# Greasy patches among acids: an antibody Fv against a bacterial YkgJ family cysteine cluster protein

This site poses a mixed chemical problem. Aromatic and aliphatic side chains offer a binder something to bury against, but glutamates and aspartates surround them, with a few basic residues in between. A binder needs nonpolar surface in the right places, positive charge opposite the acids, and no buried charge left without a partner.

The target is a YkgJ family cysteine cluster protein from Bacteria, and the binder is an antibody Fv with a heavy and a light chain. Structures and binding effects here are all computed estimates; none has been tested at the bench. Residue numbers run sequentially along each chain as shown, not by an antibody numbering scheme.

Target sequence: MTDLEFEELCIRCGGCCGSFDGNPCEHLRRDEKGLCYCAIYENRFGWHKTVSRRELECVPIIEKLTEEWIGEHVCAYKRKFEKN

Starting binder: VH: QVQLQQPGAELVKPGASVKLSCKASGYTFTYYFLHWVKQRPGRGLEWIGRIDPFFDKPAYNEKFKSKATLQVDKPSSTAYMQLSSLTSEDSAVYYCARGNNIRMDDAAYWGQGTTLTVSS VL: QAVVTQESALTTSPGETVTLTCRSSTGASIIGRQENWVQEKPDHLFTGLIGGRSYKQPGVPARFSGSLIGDKAALTITGGQTEDEAIYFCALRVLFQRVFGGGTKLTVL

Predicted complex (target, then binder):
Amino acid sequence: MTDLEFEELCIRCGGCCGSFDGNPCEHLRRDEKGLCYCAIYENRFGWHKTVSRRELECVPIIEKLTEEWIGEHVCAYKRKFEKN
Amino acid sequence: QVQLQQPGAELVKPGASVKLSCKASGYTFTYYFLHWVKQRPGRGLEWIGRIDPFFDKPAYNEKFKSKATLQVDKPSSTAYMQLSSLTSEDSAVYYCARGNNIRMDDAAYWGQGTTLTVSS
Amino acid sequence: QAVVTQESALTTSPGETVTLTCRSSTGASIIGRQENWVQEKPDHLFTGLIGGRSYKQPGVPARFSGSLIGDKAALTITGGQTEDEAIYFCALRVLFQRVFGGGTKLTVL
């Protein structure tokens, strides 16, 4: 699977960036269709702030698949690489 | 201020079921996992499970899958754990706790615990 | 099944630095990312201290910090206080399960 094919799996729900828990990463945005994206996508990895000014570490999604978050059941990567 | 309110004690007979409650206040209920933990004297702490209250999605410790059922009532900001087919092994203090997620945005807070006694 | 091991008891004095450790039987690679530290004081009063990736919970005194030491998770109390006398539990998330250690009784004399 190419890197482009891997990235295109994302349905842009934003859950791993906190879209369902009311305190998302400060760089989380929504486009005209309501789909989530990161305003600093090419430089997203590392420590950032949430909208309430708490610290959040952004890591590659493959490293997050063993983690848990509110709304994780919606994530396309969790659905593809973990059994439902 | 974040609070998780639990009844202090429950007394039940073997073979019955019980539904333990945990009323949350001081935060938005659906934004955090809620965990349930069992404590028996000399046995330490055992994680029972947790629930995603936004999507009503529980996950369980394998040991407790046939014993415990986790539910939420969003309008009342209340979590419930039902324990079935009670035996003396189920006598313990049961805590609810607002758990951490990978975002680590808020402190983990614990309820005061409910002491469950299963006795003839 | 994973076993989480902690010291059963430690003794320190006011003003001293003490370090509690937490080890998993199944592997060190998850230590430092997925451990939580919880304090139990008398009358079953539980307080979360350190979350995953050694994140200090809000309101926790500055003297508490989480870290890695070799293959172990560590809770360090820098300049311990008499009120820090308590039982300290480590909890590790192993895959999608959580396992508590047996707890460390910290005595401050």

In the starting model, heavy-chain F33, F54 and F55 cover target residues such as F20, W69 and I70. Heavy-chain R50 and R103 and light-chain R53 and R98 form salt bridges with target acids. Each candidate below is compared with the running best, which at first is this starting design.

## Heavy-chain D52G/D106E

Heavy-chain D52, in CDR-H2, rests against target I70 and hydrogen-bonds to the backbone of G71. Heavy-chain D106, in CDR-H3, only grazes target R54. The edits remove the first side chain and lengthen the second while keeping its charge.

In simulations of the complex with the target, the D52G/D106E variant is predicted to bind far less favorably than the running best. The model does not settle on a trustworthy arrangement, so there are no new contacts to read. Glycine has no side chain to replace the bond to G71, which probably contributes, though D106E is not tested separately. Neither edit is kept.

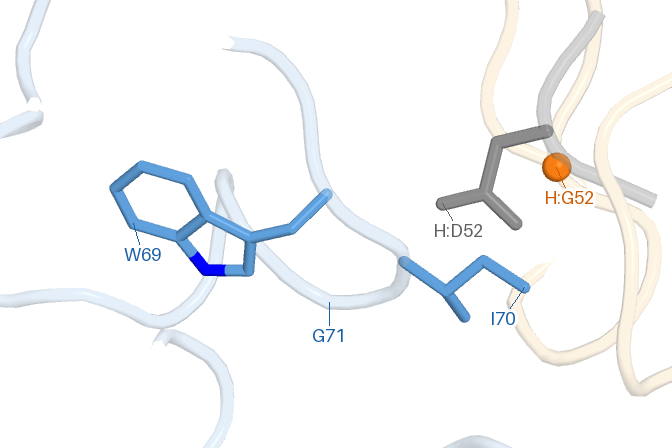
Close-up of heavy-chain D52G with target residues W69, I70 and G71; the old side chain is gray, the new one orange and the target blue. In every panel, a dashed line is a polar contact in that particular model; some don't hold up in repeat predictions, and the text doesn't count them.

## Heavy-chain N101R

Heavy-chain N101 sits in CDR-H3, with only marginal contact to target D21 and E68. Arginine brings length and positive charge towards those two acids.

Incorporating N101R is predicted to reduce affinity. The new arginine makes only slight contact with E68, and neighboring heavy-chain R103 loses its hydrogen bond to the backbone of target N23. The larger side chain may be disturbing a neighbor that was already well placed. The running best stays as it was.

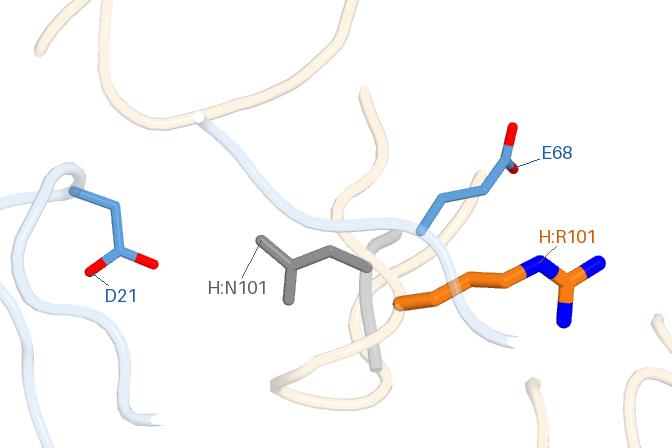
Close-up of heavy-chain N101R with target residues D21 and E68.

## Heavy-chain D105F

Heavy-chain D105, also in CDR-H3, has no steady contact with the target in the starting model. The edit replaces its negative charge with an aromatic ring.

Summary line: D105F and predicted binding to the target. Direction: none. F105 merely brushes E68, while the contacts around it are reshuffled. Heavy-chain R103 gives up its salt bridge with D21 and its bond to the N23 backbone, but gains a bond to the backbone of C16 and contact with E67. The backbone of heavy-chain N101 now hydrogen-bonds to R54, and light-chain F96 leaves T66. These gains and losses plausibly cancel. The edit is not carried forward.

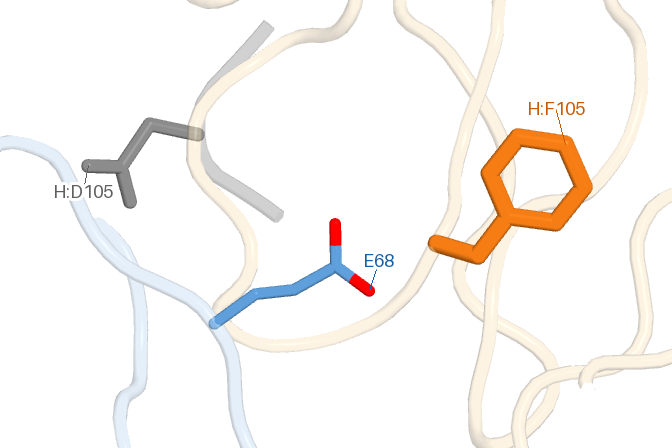
Close-up of heavy-chain D105F with target residue E68, the old binder laid onto the new pose.

## Heavy-chain D52P with light-chain R98W

This candidate returns to heavy-chain D52, with its contact to I70 and its bond to the G71 backbone, and adds an edit at light-chain R98, in CDR-L3, which forms a salt bridge with target E68. Proline replaces the aspartate and tryptophan the arginine.

D52P/R98W on the binder: predicted binding far down vs. the running best. Again the modeled complex is too uncertain to supply replacement contacts. Neither new side chain can restore the lost interaction, since proline's cannot hydrogen-bond and tryptophan carries no charge. The pair does not show which loss matters more. Both edits are dropped.

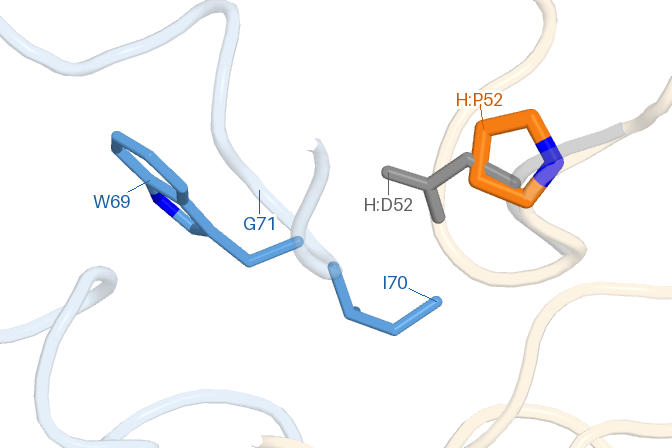
Close-up of heavy-chain D52P with target residues W69, I70 and G71, the variant laid onto the earlier design's pose.

## Heavy-chain Y32H/F33L

Both positions lie in CDR-H1. Heavy-chain Y32 just reaches target I70, while F33 lies against E68, W69 and I70. Histidine and leucine are both smaller than the residues they replace.

Variant Y32H/F33L, scored against the target: a predicted gain in affinity. H32 and L33 touch the same target residues as their predecessors, so the visible changes are elsewhere. Light-chain Q34 now hydrogen-bonds to E67, and light-chain R93 forms a salt bridge with E68, while light-chain F96 loses T66. The smaller side chains may let the two chains settle better, but the contacts do not prove it, nor do they divide the credit. Both edits join the running best.

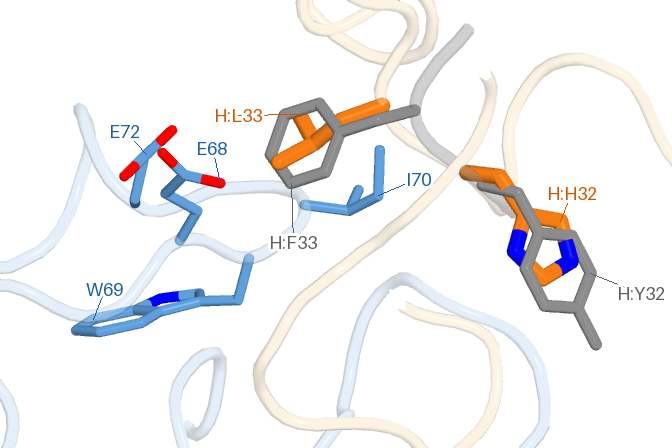
Close-up of heavy-chain Y32H and F33L with target residues E68, W69, I70 and E72.

## Heavy-chain L33F/N101S

This candidate puts phenylalanine back at heavy-chain position 33, where leucine now covers E68, W69 and I70. It also changes heavy-chain N101, which has no steady target contact in the running best, to serine.

I'd call L33F/N101S a loser for binding the target, as predicted. F33 recovers the same three neighbors and S101 makes only passing contact with E68, but light-chain Q34 loses its hydrogen bond to E67. Phenylalanine's extra bulk may again suit this spot less well than leucine, although N101S could share the blame. L33 and N101 both stay.

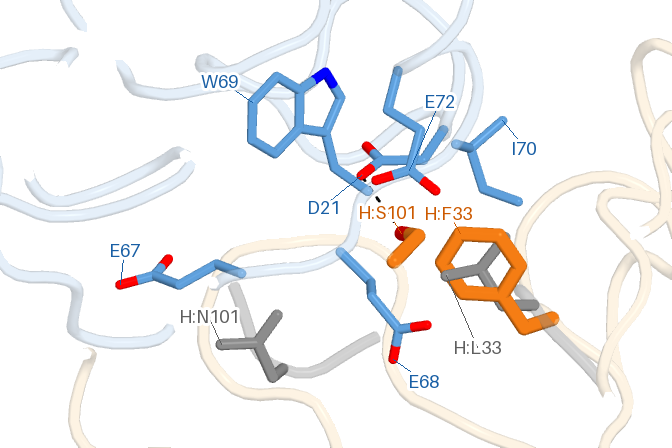
Close-up of heavy-chain L33F and N101S with target residues D21, E67, E68, W69, I70 and E72.

## Heavy-chain F55E

Heavy-chain F55, in CDR-H2, lies against target F20, G71 and V74. Glutamate exchanges its aromatic ring for a negative charge.

In simulations of the complex with the target, the F55E variant is predicted to bind much less favorably than the running best. No reliable new pose emerges. The likely reason is polarity: a charged side chain is a poor substitute for a ring among largely nonpolar neighbors. F55 remains.

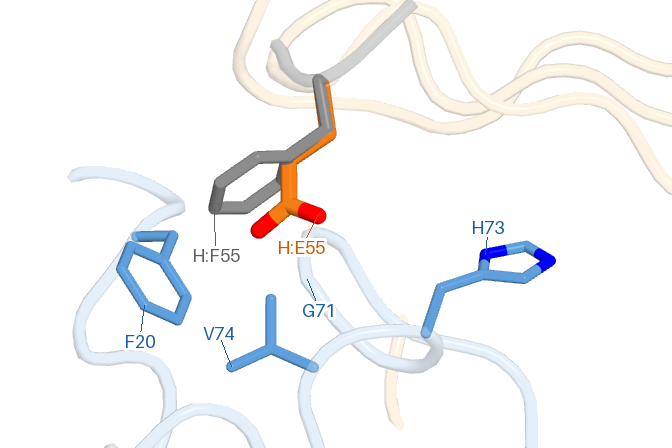
Close-up of heavy-chain F55E with target residues F20, G71, H73 and V74, the variant laid onto the earlier design's pose.

## Light-chain L95E

Light-chain L95, in CDR-L3, has only a light touch on target T66. The edit makes it acidic.

Incorporating L95E is not expected to alter affinity. E95 has no steady partner, and light-chain Q34 loses its bond to E67. In exchange, heavy-chain I102 reaches C17, while heavy-chain M104 meets W47 and pairs backbone to backbone with E55. With so little contact at position 95 in this pose, a small effect is unsurprising. Leucine stays.

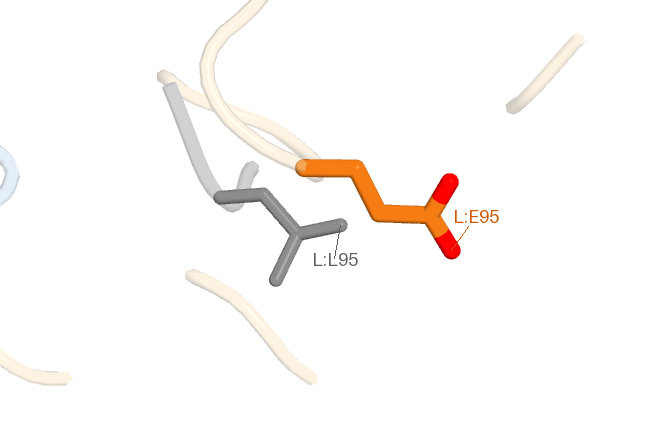
Close-up of light-chain L95E, with no target residue close enough to be drawn.

## Heavy-chain A59P/R103N

Heavy-chain A59, at the CDR-H2 end of the interface, makes slight contact with target H73. Heavy-chain R103, in CDR-H3, does much more: it lies against G18, forms a salt bridge with D21 and hydrogen-bonds to the backbone of N23.

Summary line: A59P/R103N and predicted binding to the target. Direction: sharply downward. The modeled interface is not dependable enough to list new contacts. Asparagine is shorter and uncharged, so it cannot keep the salt bridge with D21, a probable part of the loss. A59P remains a possible contributor. Both edits are set aside.

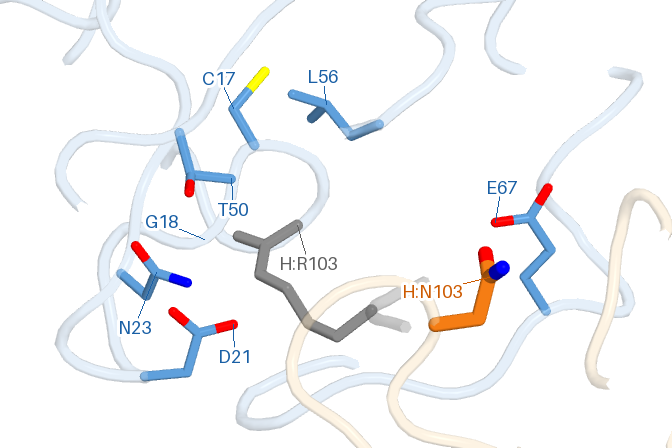
Close-up of heavy-chain R103N with target residues C17, G18, D21, N23, T50, L56 and E67, the variant laid onto the earlier design's pose.

## Heavy-chain R50K with light-chain Y55F

Heavy-chain R50, in CDR-H2, forms salt bridges with target E68 and E72, despite the like charge of K78 nearby. Light-chain Y55, in CDR-L2, lies against W47 and E55. Lysine keeps the charge at position 50; phenylalanine removes the tyrosine's hydroxyl.

R50K/Y55F on the binder: predicted binding flat vs. the running best. K50 retains both salt bridges, which fits the idea that positive charge is what matters here. F55 on the light chain loses steady target contact, heavy-chain F55 leaves V74, and light-chain Q34 loses its bond to E67. The original residues stay.

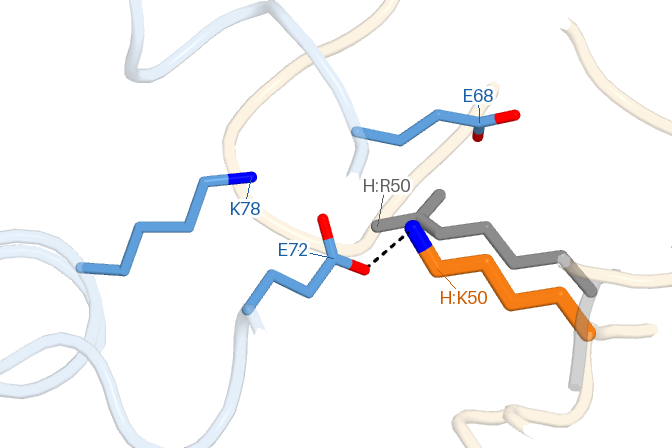
Close-up of heavy-chain R50K with target residues E68, E72 and K78.

## Heavy-chain K57N/P58T

These CDR-H2 neighbors both face target H73: heavy-chain K57 lies against it and P58 has only slight contact. The edits shorten the lysine, remove its charge and replace the proline with a small polar residue.

Variant K57N/P58T, scored against the target: a large predicted loss in affinity. The pose is unreliable, and the modest contacts lost do not explain so large a drop. Nor can the two edits be separated. K57 and P58 are retained.

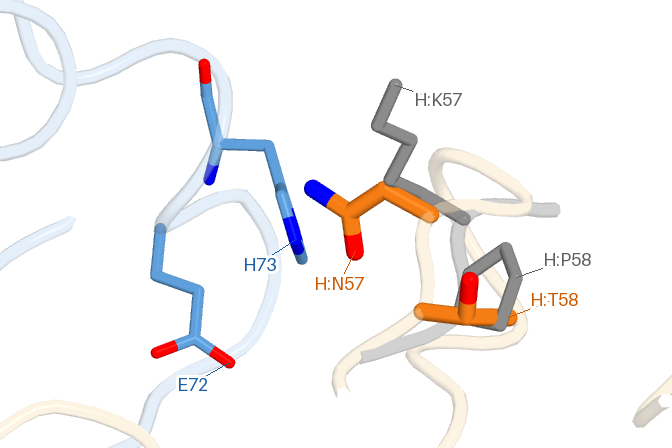
Close-up of heavy-chain K57N and P58T with target residues E72 and H73, the variant laid onto the earlier design's pose.

## Heavy-chain M104R

Heavy-chain M104, in CDR-H3, has only a fleeting contact with target R54. Arginine introduces a positive charge to a neighborhood that also contains E55.

I'd call M104R a winner for binding the target, on the model's prediction. R104 forms a salt bridge with E55, pairs with it backbone to backbone and lies against W47. Nearby, heavy-chain I102 reaches C17 and R103 contacts R54; heavy-chain F55 loses V74 and light-chain Q34 loses E67. The new opposite-charge pairing is the likeliest source of the gain. M104R is carried forward.

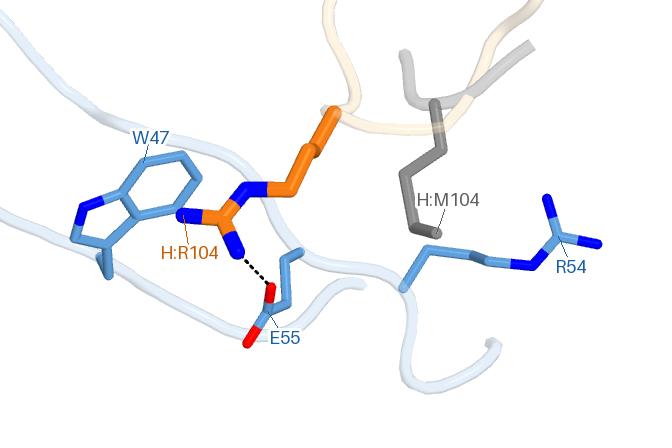
Close-up of heavy-chain M104R with target residues W47, R54 and E55.

## Heavy-chain I102D with light-chain Q34E

Heavy-chain I102, in CDR-H3, is buried against target C17, L56 and W69. Light-chain Q34, in CDR-L1, rests on T66. Both become acidic.

In simulations of the complex with the target, the I102D/Q34E variant is predicted to bind less favorably than the running best. D102 finds a salt bridge with R54, and E34 hydrogen-bonds to T66, but the whole pose shifts. Heavy-chain R50 gains a salt bridge with E68, while heavy-chain H35 and N100 lose their bonds to E68 and N101 loses its bond to D21. Trading a nonpolar side chain for a charged one probably costs more than the R54 pairing returns, though Q34E may also contribute. Neither edit is kept.

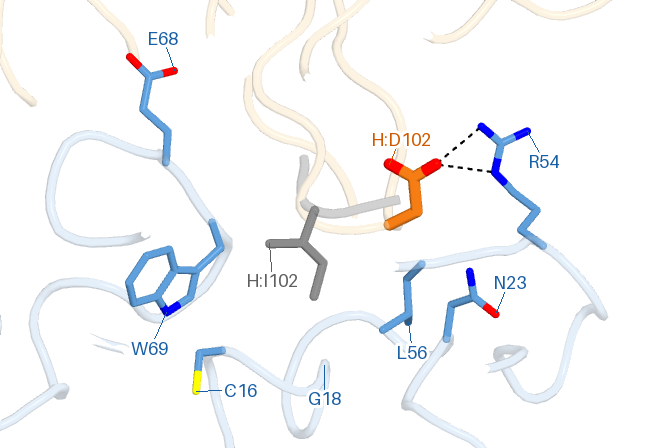
Close-up of heavy-chain I102D with target residues C16, G18, N23, R54, L56, E68 and W69.

## Heavy-chain R50P/N101K

In the running best, heavy-chain R50 forms a salt bridge with target E72, and N101 hydrogen-bonds to D21. Proline removes the first charge; lysine adds one at the second position.

Incorporating R50P/N101K is predicted to reduce affinity. K101 does form a salt bridge with D21, but P50 has no steady target contact. Heavy-chain R103 also loses R54 and E55, and the N100 backbone loses its bond to E68. Losing the charge at position 50 is a plausible cause, consistent with lysine being tolerated there, but N101K is not isolated. The running best is unchanged.

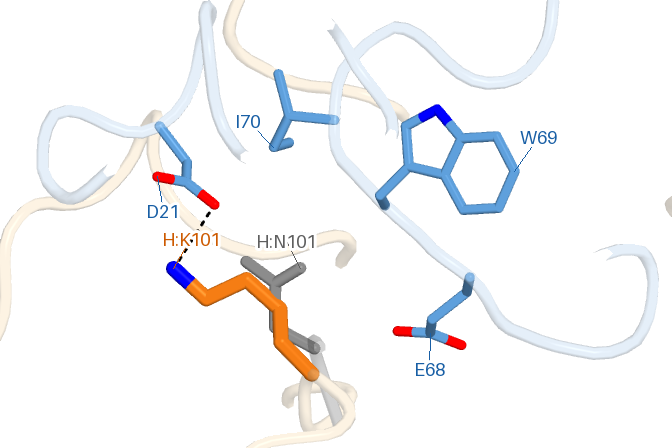
Close-up of heavy-chain N101K with target residues D21, E68, W69 and I70.

## Heavy-chain Y31R with light-chain L95I

Heavy-chain Y31, in CDR-H1, lies against target D21 and G22. Light-chain L95 now rests on F81 and E82, a fuller contact than it had earlier. Arginine adds charge at the first position; isoleucine keeps the second nonpolar.

Summary line: Y31R/L95I and predicted binding to the target. Direction: upward. R31 keeps D21 and G22 as neighbors, and I95 touches L65 and K78 as well as F81 and E82. Heavy-chain R50 regains its salt bridge with E68, while light-chain R93 loses its own. Positive charge near D21 and wider nonpolar contact at position 95 both plausibly help, but their shares are unknown. Both edits are carried forward.

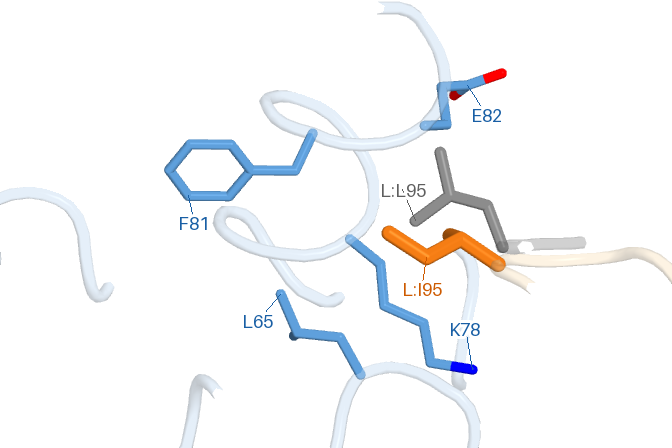
Close-up of light-chain L95I with target residues L65, K78, F81 and E82.

## The overall best design

The best design combines heavy-chain Y31R, Y32H, F33L and M104R with light-chain L95I. It is predicted to bind far better than the starting design, through a confidently modeled interface.

Final binder: VH: QVQLQQPGAELVKPGASVKLSCKASGYTFTRHLLHWVKQRPGRGLEWIGRIDPFFDKPAYNEKFKSKATLQVDKPSSTAYMQLSSLTSEDSAVYYCARGNNIRRDDAAYWGQGTTLTVSS VL: QAVVTQESALTTSPGETVTLTCRSSTGASIIGRQENWVQEKPDHLFTGLIGGRSYKQPGVPARFSGSLIGDKAALTITGGQTEDEAIYFCALRVIFQRVFGGGTKLTVL

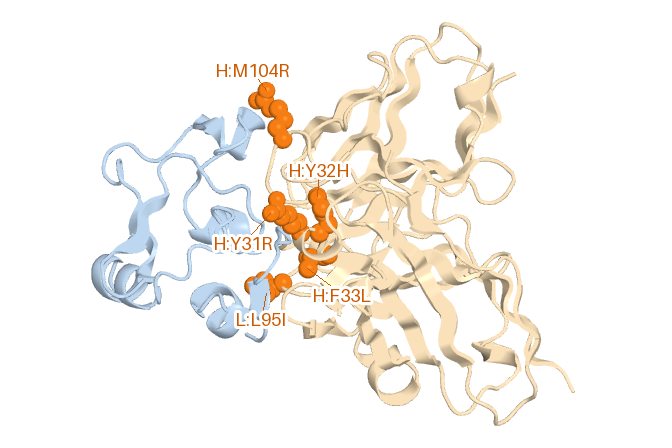
The whole final complex, with the target pale blue, the binder pale orange and the side chains that differ from the start shown as orange spheres.

## What this target wants from a binder

The predictions favor nonpolar side chains over the target's greasy patches. Heavy-chain F55 should stay aromatic against F20 and G71, since glutamate there is predicted to be very costly. Heavy-chain I102 belongs against C17, L56 and W69, with the caution that its acidic replacement was paired with another edit. Leucine looks better than phenylalanine at heavy-chain position 33, though both comparisons include a second change. Light-chain position 95 is predicted to tolerate glutamate in an early pose, but isoleucine makes broad contact in the final one.

They also favor positive charge opposite the acids. Heavy-chain R104 facing E55 is the clearest case, because that edit was made alone. Heavy-chain R50 serves E68 and E72, and lysine appears acceptable there, while proline is a poor prospect. Heavy-chain R103 is worth keeping for D21 and the N23 backbone, and R31 adds charge near D21. More charge is not automatically better: arginine at heavy-chain N101 is predicted to hurt, and neither serine nor lysine there appears in an improved candidate.

Heavy-chain D52 is the useful acid, bonding to the G71 backbone; both candidates that replace it are predicted to fall far behind, each with a companion edit. Heavy-chain K57 and P58 are best left together until tested separately. Heavy-chain D105 seems replaceable at first, but in the final model it forms a salt bridge with R54, so that early tolerance may no longer hold.